The binder in these rounds, an antibody Fv, covers a mostly helical surface of the flagellar protein FliT from Limnobacter, where hydrophobic side chains lie among charged and polar ones.

Target: MNQFRPEPDAHPVIALYAQIAEQAARLLRSAQQSQWDEFALQEQQFSQLVQSLNNYPEDPQTLTESEILLRTVYLRQIMNDNDQTHQLVKLRTDELERALVLQNNADRLEKGYGE

Starting design: VH: DVQLQESGPSLVKPSQTLSLTCSVTGDSITSPWRSWIRKFPGNRLEYMGYVNSAGIANYNPSLKSRISITRDTSKNQYYLDLNSVTTEDTATYYCANILHEYWGQGTLVTVSA VL: DIVLTQSPATLSVTPGNSVSLSCRASQSIDKLLHWYQQKSHESPRLLIKAATTLHSGIPSRFSGSGSGTDFTLSINSVETEDFGMYFCQQLENLPYTFGGGTKLEIK

The two are predicted to dock like this:
């Protein structure tokens, strides 16, 4: 009666997509909490994980239909998290640029007679 | 085979915290990310959120001030805490994998004075 | 949040006839839509994944079509065990919302 249907271990590239998705979520959480030192370290780790995708051929003939769908779900989550993170990084960059302008103006006023 | 089973109290008083456990067996084959879903008496399904294998959760904004989804990797258990419940939180609660291919049997939680 | 609208709310059918159930999304969800059946006192049962892919163990009389915003679940020659609730769910963006359901009942 019961047909044996062993589910194979997930293809290693699917585990890699999950790790990339988890790292994208860490980046977003750190950006939301203004933990920029931790963000910088996490960005290096994110880049290394993405580079590891080069170890897998484009034609993964061994992926099941569920694995293909899971990869698509992970990619959507990565894209959504990265879009939000990029928005927060842009806000931080704009804030730093304004702070630099304000400091340069304060430095010029303090120097008063030199410049 | 992956099996999920919800456990916890079936009756909770208003203003208390609803706490449920999802116990998972046979998890080596599927993603370790786990979702919580609930079904209200009127046949309305609500996605509550998930937790990933790094312990990072994402919540339905409608619940974000009251909900916590966590995990214990050593026990292969996933937890739902819903604070400050009202009778509107009476529902059957399910855990599922991220693709929602495997669901627990569900546990009915009634919130009543 | 992405809203899924299912129609009709109730569908009465004589066994042996064919039916179609509609799910419409408030924005494009590509093909990231699941269909479920739920009978009384049971957990949801996945029927169709990614709009068109029949889940393992589901009878071939079930099929799905559509992409973008307009999706259809078709049941060819409805059998008595098919009566119950049917839900769609999108997996495009969090929260992964569900439709309001269609009740399939005997005519």
């Amino acid at each position: 009666m019961n047909q044996f249907r062993p589910e194979p271990d997930a293809h290693p590239v699917i585990a890699l997509y999950a790790q990339i998705a988890e790292q994208a979520a860490r980046l977003l959480r750190s950006a939301q909490q203004s933990q920029w030192d931790e963000f910088a370290l996490q960005e290096q780790q994110f880049s290394q994980l993405v580079q590891s995708l080069n170890n897998y051929p484009e034609d993964p003939q061994t992926l099941t239909e569920s694995e293909i769908l899971l990869r698509t779900v992970y990619l959507r989550q990565i894209m959504n998290d990265n879009d939000q993170t990029h928005q927060l990084v842009k806000l931080r960059t704009d804030e730093l640029e304004r702070a630099l302008v304000l400091q340069n103006n304060a430095d010029r006023l303090e120097k008063g007679y030199g410049e | 085979d992956v099996q999920l089973q919800e456990s916890g109290p079936s009756l909770v008083k208003p203003s208390q915290t609803l706490s449920l456990t999802c116990s998972v067996t046979g998890d080596s084959i599927t993603s370790p990310w786990r979702s919580w879903i609930r079904k209200f008496p009127g046949n309305r399904l609500e996605y509550m959120g998930y937790v990933n294998s790094a312990g990072i959760a994402n919540y339905n904004p409608s619940l974000k001030s009251r909900i916590s989804i966590t995990r214990d990797t050593s026990k292969n258990q996933y937890y739902l805490d819903l604070n400050s419940v009202t009778t509107e939180d009476t529902a059957t609660y399910y855990c599922a994998n991220i693709l929602h291919e495997y669901w627990g049997q569900g546990t009915l939680v009634t919130v009543s004075a | 949040d992405i809203v899924l609208t299912q129609s009709p709310a109730t569908l009465s059918v004589t066994p042996g006839n064919s039916v179609s159930l509609s799910c419409r999304a408030s924005q494009s969800i590509d093909k990231l839509l699941h269909w479920y059946q739920q009978k009384s006192h049971e957990s949801p049962r996945l029927l169709i994944k990614a709009a068109t892919t029949l889940h393992s163990g589901i009878p071939s009389r079930f099929s799905g079509s559509g992409s973008g915003t307009d999706f259809t679940l078709s049941i060819n020659s409805v059998e008595t065990e098919d009566f119950g609730m049917y839900f769609c769910q999108q997996l495009e963006n969090l929260p992964y919302t569900f439709g309001g359901g269609t009740k399939l009942e005997i005519k």

All structures and effects here are computational predictions, not measurements. HC and LC mark the binder's heavy and light chains, each numbered sequentially, and residues without a prefix are FliT's. Each round mutates the parent, the best design so far.

## Round 1: LC 93

What does LC N93D do to a CDR-L3 asparagine with no steady target contact? The variant is predicted to bind far more weakly and is dropped. It has no reliable pose, so contacts cannot explain the loss.

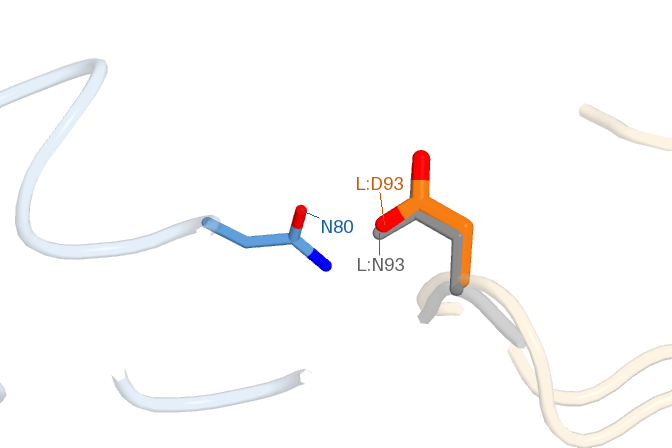
LC N93D laid onto the parent's pose near N80, with the old side chain gray, the new one orange and the target blue. These views use one predicted model apiece and draw its polar contacts as dashes; some don't hold up in repeat predictions, and the text doesn't count them.

## Round 2: HC 99

How does HC L99Q fare, replacing a CDR-H3 leucine that rests against S66, L69 and L70? It scores far below the parent, which stays. No dependable pose emerges, and a long polar amide probably suits this greasy patch poorly.

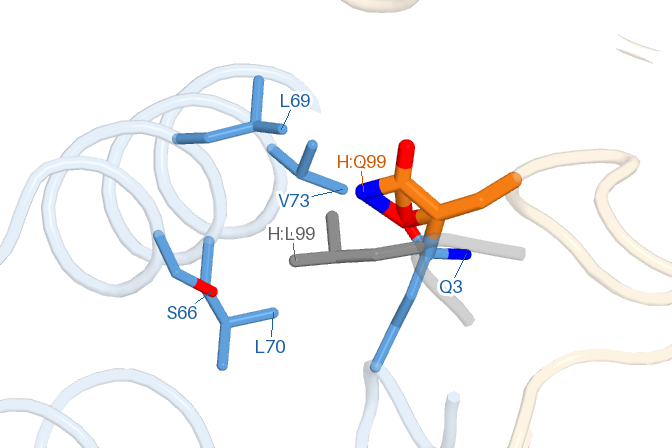
HC L99Q with target Q3, S66, L69, L70 and V73.

## Round 3: HC 57

What comes of HC A57H, where the CDR-H2 alanine's backbone hydrogen-bonds to R29? The predicted effect is neutral, and the parent stands. The histidine makes no lasting contact, suggesting that the bond matters little.

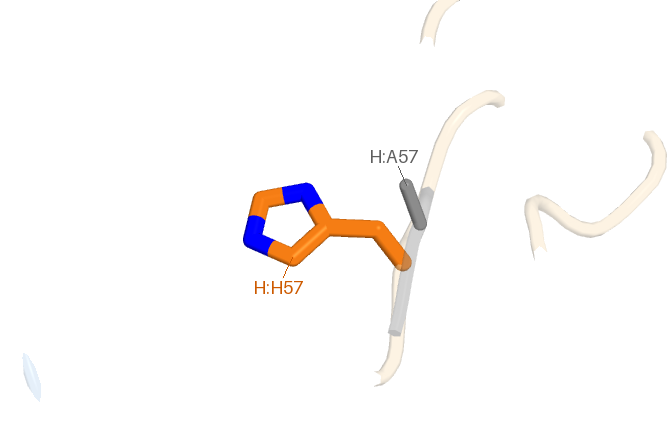
HC A57H, with no target residue close enough to draw.

## Round 4: HC 56, HC 99 and LC 32

What if HC I56E, HC L99T and LC L32Q come together? HC I56 lies against A25 and R26, HC L99 against S66, L69 and L70, and LC L32 against T72 and R76. The trio scores about level with the parent and is set aside.

HC E56 forms a salt bridge with R29, HC T99 still covers L69 and L70, and LC Q32 only grazes its neighbors. Gains and losses may cancel.

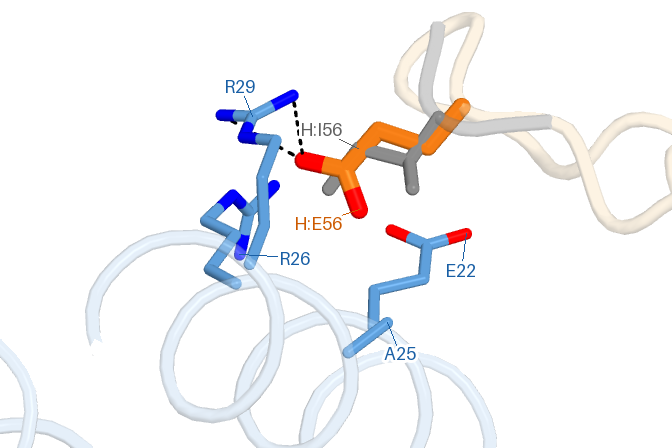
HC I56E with E22, A25, R26 and R29.

## Round 5: HC 33, HC 56 and LC 92

How do HC W33Q, HC I56V and LC E92W combine? HC W33 in CDR-H1 contacts A21, E22, Y74 and Q77, hydrogen-bonding to E22. HC I56 meets A25 and R26, and LC E92 forms a salt bridge with R76. The variant is predicted to bind more tightly and becomes the parent.

HC Q33 hydrogen-bonds to Q77, HC V56 meets A25 and R29, and LC W92 lies against R76 while bonding to it through the backbone. HC I98 also settles onto L70, V73 and Y74. That hydrophobic burial may help, but no single mutation can be credited.

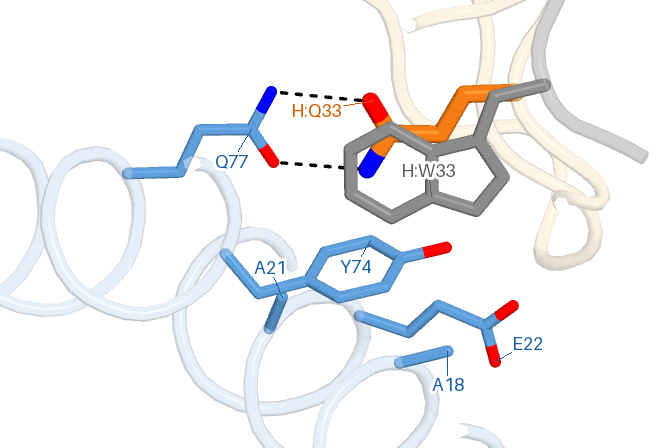
HC W33Q with A18, A21, E22, Y74 and Q77.

## Round 6: HC 33, HC 52 and LC 92

What about HC Q33Y, HC N52H and LC W92A, at residues that engage Q77, E22 and R76, respectively? The calculation strongly disfavors the set, and it is discarded.

HC Y33 touches Q77 without the hydrogen bond, HC H52 meets E22 and A25, and LC A92 hardly reaches R76. The pose shifts, costing HC I98 its contacts with L70 and V73 and HC S53 its bond to E22. These losses plausibly add up.

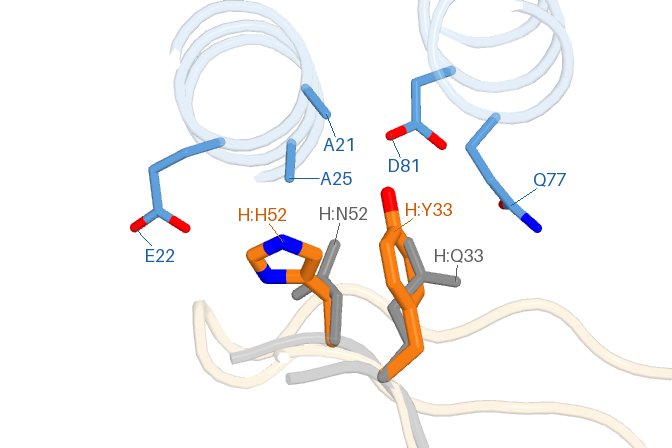
HC Q33Y and HC N52H with A21, E22, A25, Q77 and D81, the parent laid onto the new pose.

## Round 7: HC 30

Does HC T30R matter, at a CDR-H1 threonine that just brushes L70? Predicted binding is essentially unchanged, so the parent remains. The arginine only skims E7, apparently too peripheral to count.

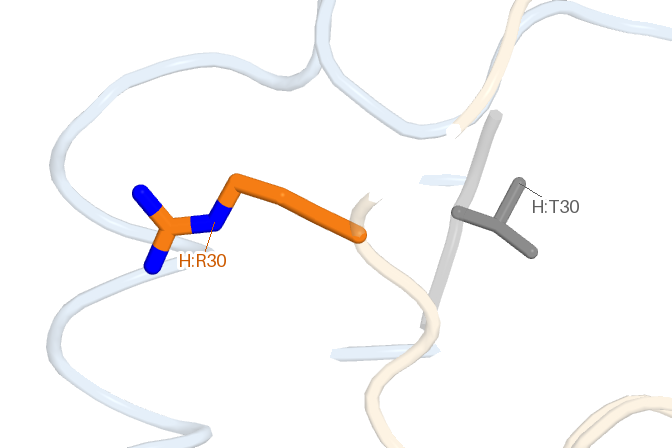
HC T30R, with the parent laid onto the new pose and no target residue close enough to draw.

## Round 8: HC 33 and LC 93

What follows from HC Q33L and LC N93T? In the parent, HC Q33 hydrogen-bonds to Q77, and LC N93 to R76 and N80. The pair is predicted to bind worse and is not kept.

HC L33 leans on Y74, LC T93 scarcely meets N80, and the pose moves, breaking contacts with E22. Losing both amides' hydrogen bonds is a likely cause.

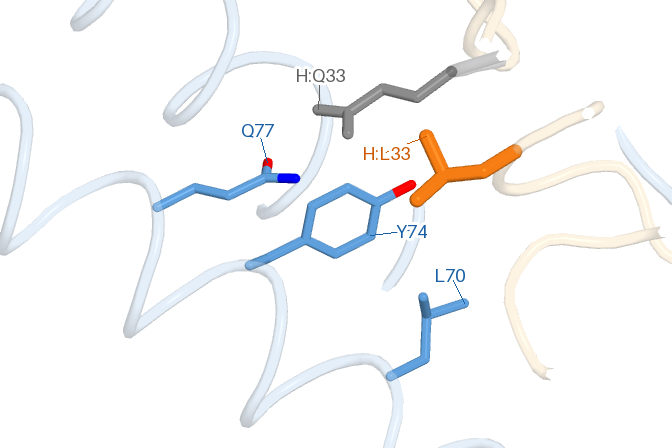
HC Q33L with L70, Y74 and Q77.

## Round 9: LC 32

What does LC L32V do in CDR-L1, where the leucine now rests on T72? The predicted effect is positive, and the mutation carries forward.

The valine only brushes L69 and T72, but HC L99 gains V73 and HC A54 gains E22, while the contacts of HC N52 with E22 and LC N93 with N80 fade. A compact hydrophobic side chain may let the neighboring loops seat better.

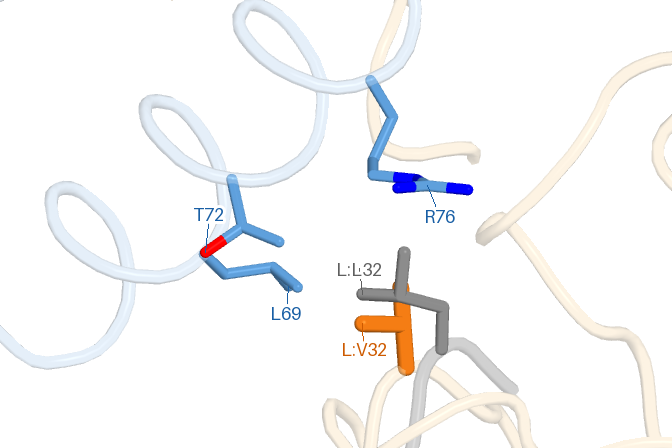
LC L32V with L69, T72 and R76.

## Round 10: LC 92

How does LC W92Y compare, given that the tryptophan covers T72 and R76? It scores below the parent, so tryptophan stays. Tyrosine keeps the packing and backbone bond at R76 but loses T72. Its smaller ring, tipped with a polar hydroxyl, may fit less well.

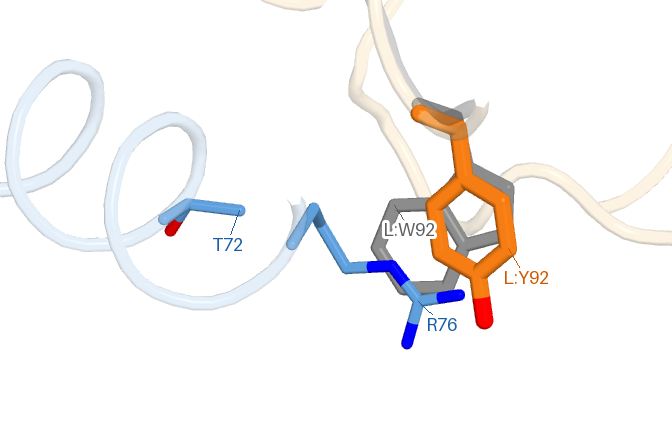
LC W92Y with T72 and R76.

## Round 11: HC 53 and LC 96

What happens with HC S53G and LC Y96R, replacing residues that hydrogen-bond to E22 and Q77, respectively? The pair is favored by the calculation and becomes the new parent.

HC G53 merely grazes E22, and LC R96 grazes V73 and Q77, while LC L94 comes to rest on N80. That new contact may contribute, but the gain is not clearly explained or traceable to either mutation.

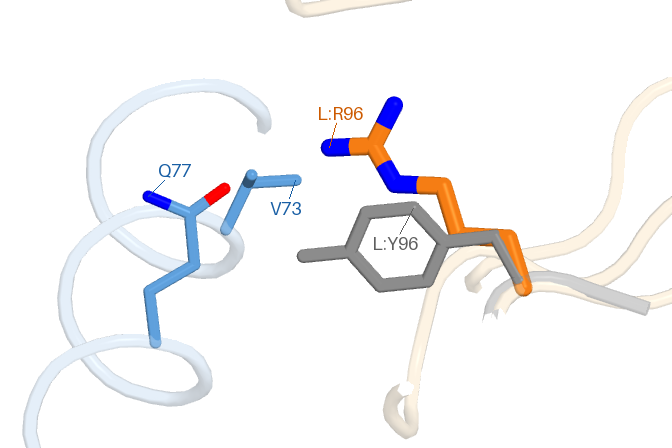
LC Y96R with V73 and Q77.

## Round 12: HC 29 and LC 92

Where do HC I29S and LC W92F lead, with the isoleucine against E7 and the tryptophan against T72 and R76? The variant scores about the same and is not adopted.

HC S29 lets go of E7, and LC F92 holds R76 but not T72. Since tyrosine also loses T72, its hydroxyl may be the drawback in round 10, though the second mutation here clouds the comparison.

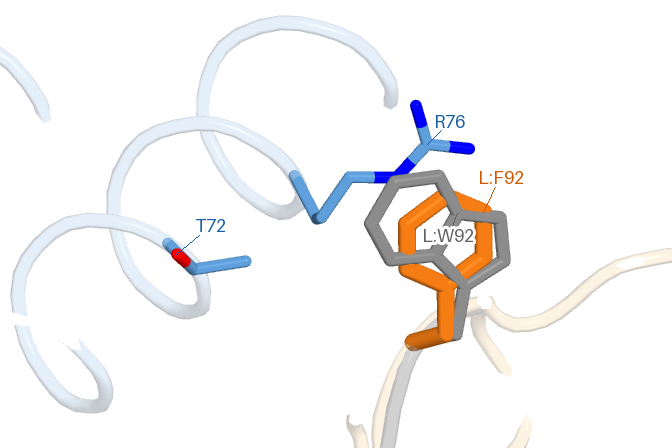
LC W92F with T72 and R76.

## Round 13: LC 91 and LC 94

What is the effect of LC L91A and LC L94G, where the first leucine skims V73 and the second lies on N80? The design is predicted to bind much more weakly, and both leucines stay.

LC A91 and LC G94 make only glancing contact with R76 and N80, and HC L99 loses V73. The leucines may brace CDR-L3 and its neighbors.

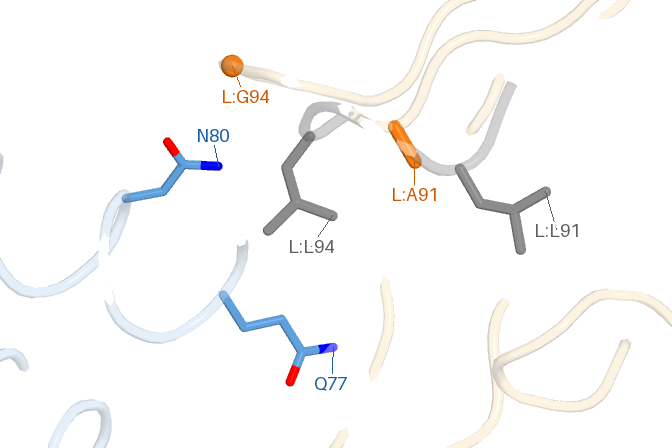
LC L94G and LC L91A with Q77 and N80.

## Round 14: HC 52

How does HC N52D play out, at an asparagine lightly touching A21, E22 and A25? The predicted effect is negative, and the parent is retained. The aspartate presses against E22, and repulsion between the two acids probably outweighs a new backbone bond from HC G53 to E22.

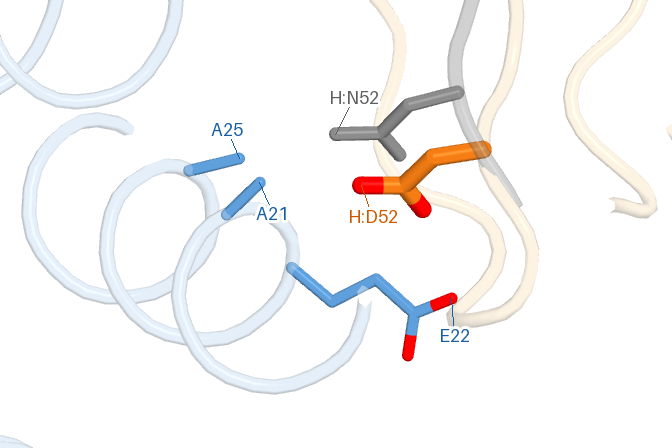
HC N52D with A21, E22 and A25.

## Round 15: HC 50, HC 58 and HC 98

What do HC Y50I, HC N58Q and HC I98V bring? HC Y50 rests on Q77, HC N58 brushes N80 and D81, and HC I98 covers L70, V73 and Y74. The trio is predicted to bind worse and is dropped.

HC I50 hardly reaches Q77, HC Q58 has no steady contact, and HC V98 keeps only L70. HC S31 also loses its hydrogen bond to Y74. Thinner packing is a plausible cause.

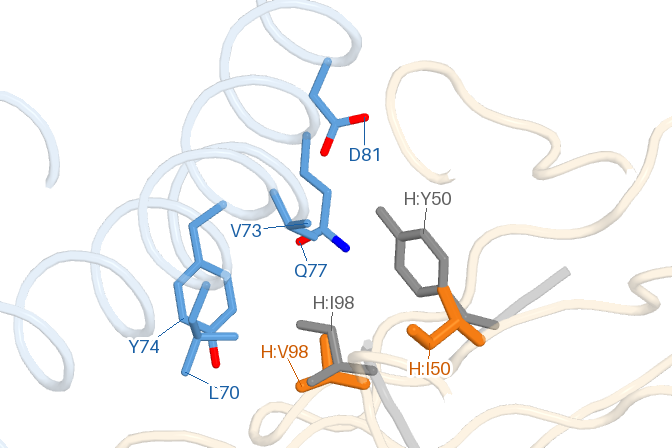
HC I98V and HC Y50I with L70, V73, Y74, Q77 and D81.

## What FliT wants

The best design carries HC W33Q, HC S53G, HC I56V, LC L32V, LC E92W and LC Y96R. It has a confidently modelled interface and is predicted to bind far better than the start.

Final design: VH: DVQLQESGPSLVKPSQTLSLTCSVTGDSITSPQRSWIRKFPGNRLEYMGYVNGAGVANYNPSLKSRISITRDTSKNQYYLDLNSVTTEDTATYYCANILHEYWGQGTLVTVSA VL: DIVLTQSPATLSVTPGNSVSLSCRASQSIDKVLHWYQQKSHESPRLLIKAATTLHSGIPSRFSGSGSGTDFTLSINSVETEDFGMYFCQQLWNLPRTFGGGTKLEIK

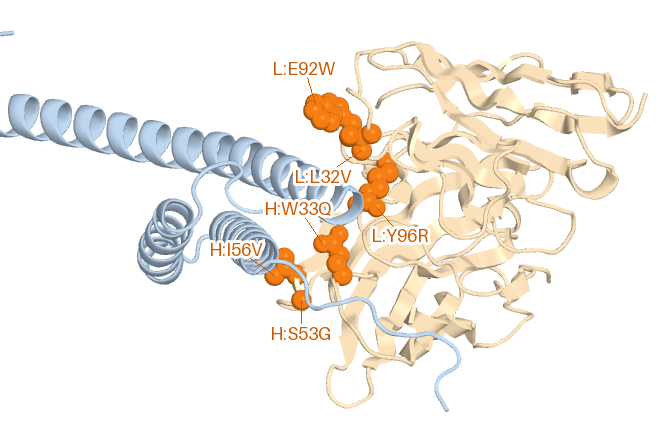
The final complex, with FliT pale blue, the binder pale orange and mutated side chains as orange spheres.

The predictions favor hydrophobic cover for L69, L70, V73 and Y74, supplied by HC I98 and HC L99, with a compact valine at LC 32. Beside R76 they favor tryptophan, or perhaps phenylalanine, at LC 92. Amides at HC 33 and LC 93 hydrogen-bond to Q77 and R76, while HC Y50 and LC L94 lie against Q77 and N80. Several of these preferences rest on combined mutations.

The calculations argue against aspartate at HC 52 or LC 93, glutamine at HC 99, tyrosine at LC 92, and shrinking LC L91 and LC L94 together. The substitutions tried at HC 30 and HC 57, on the fringe, make little predicted difference.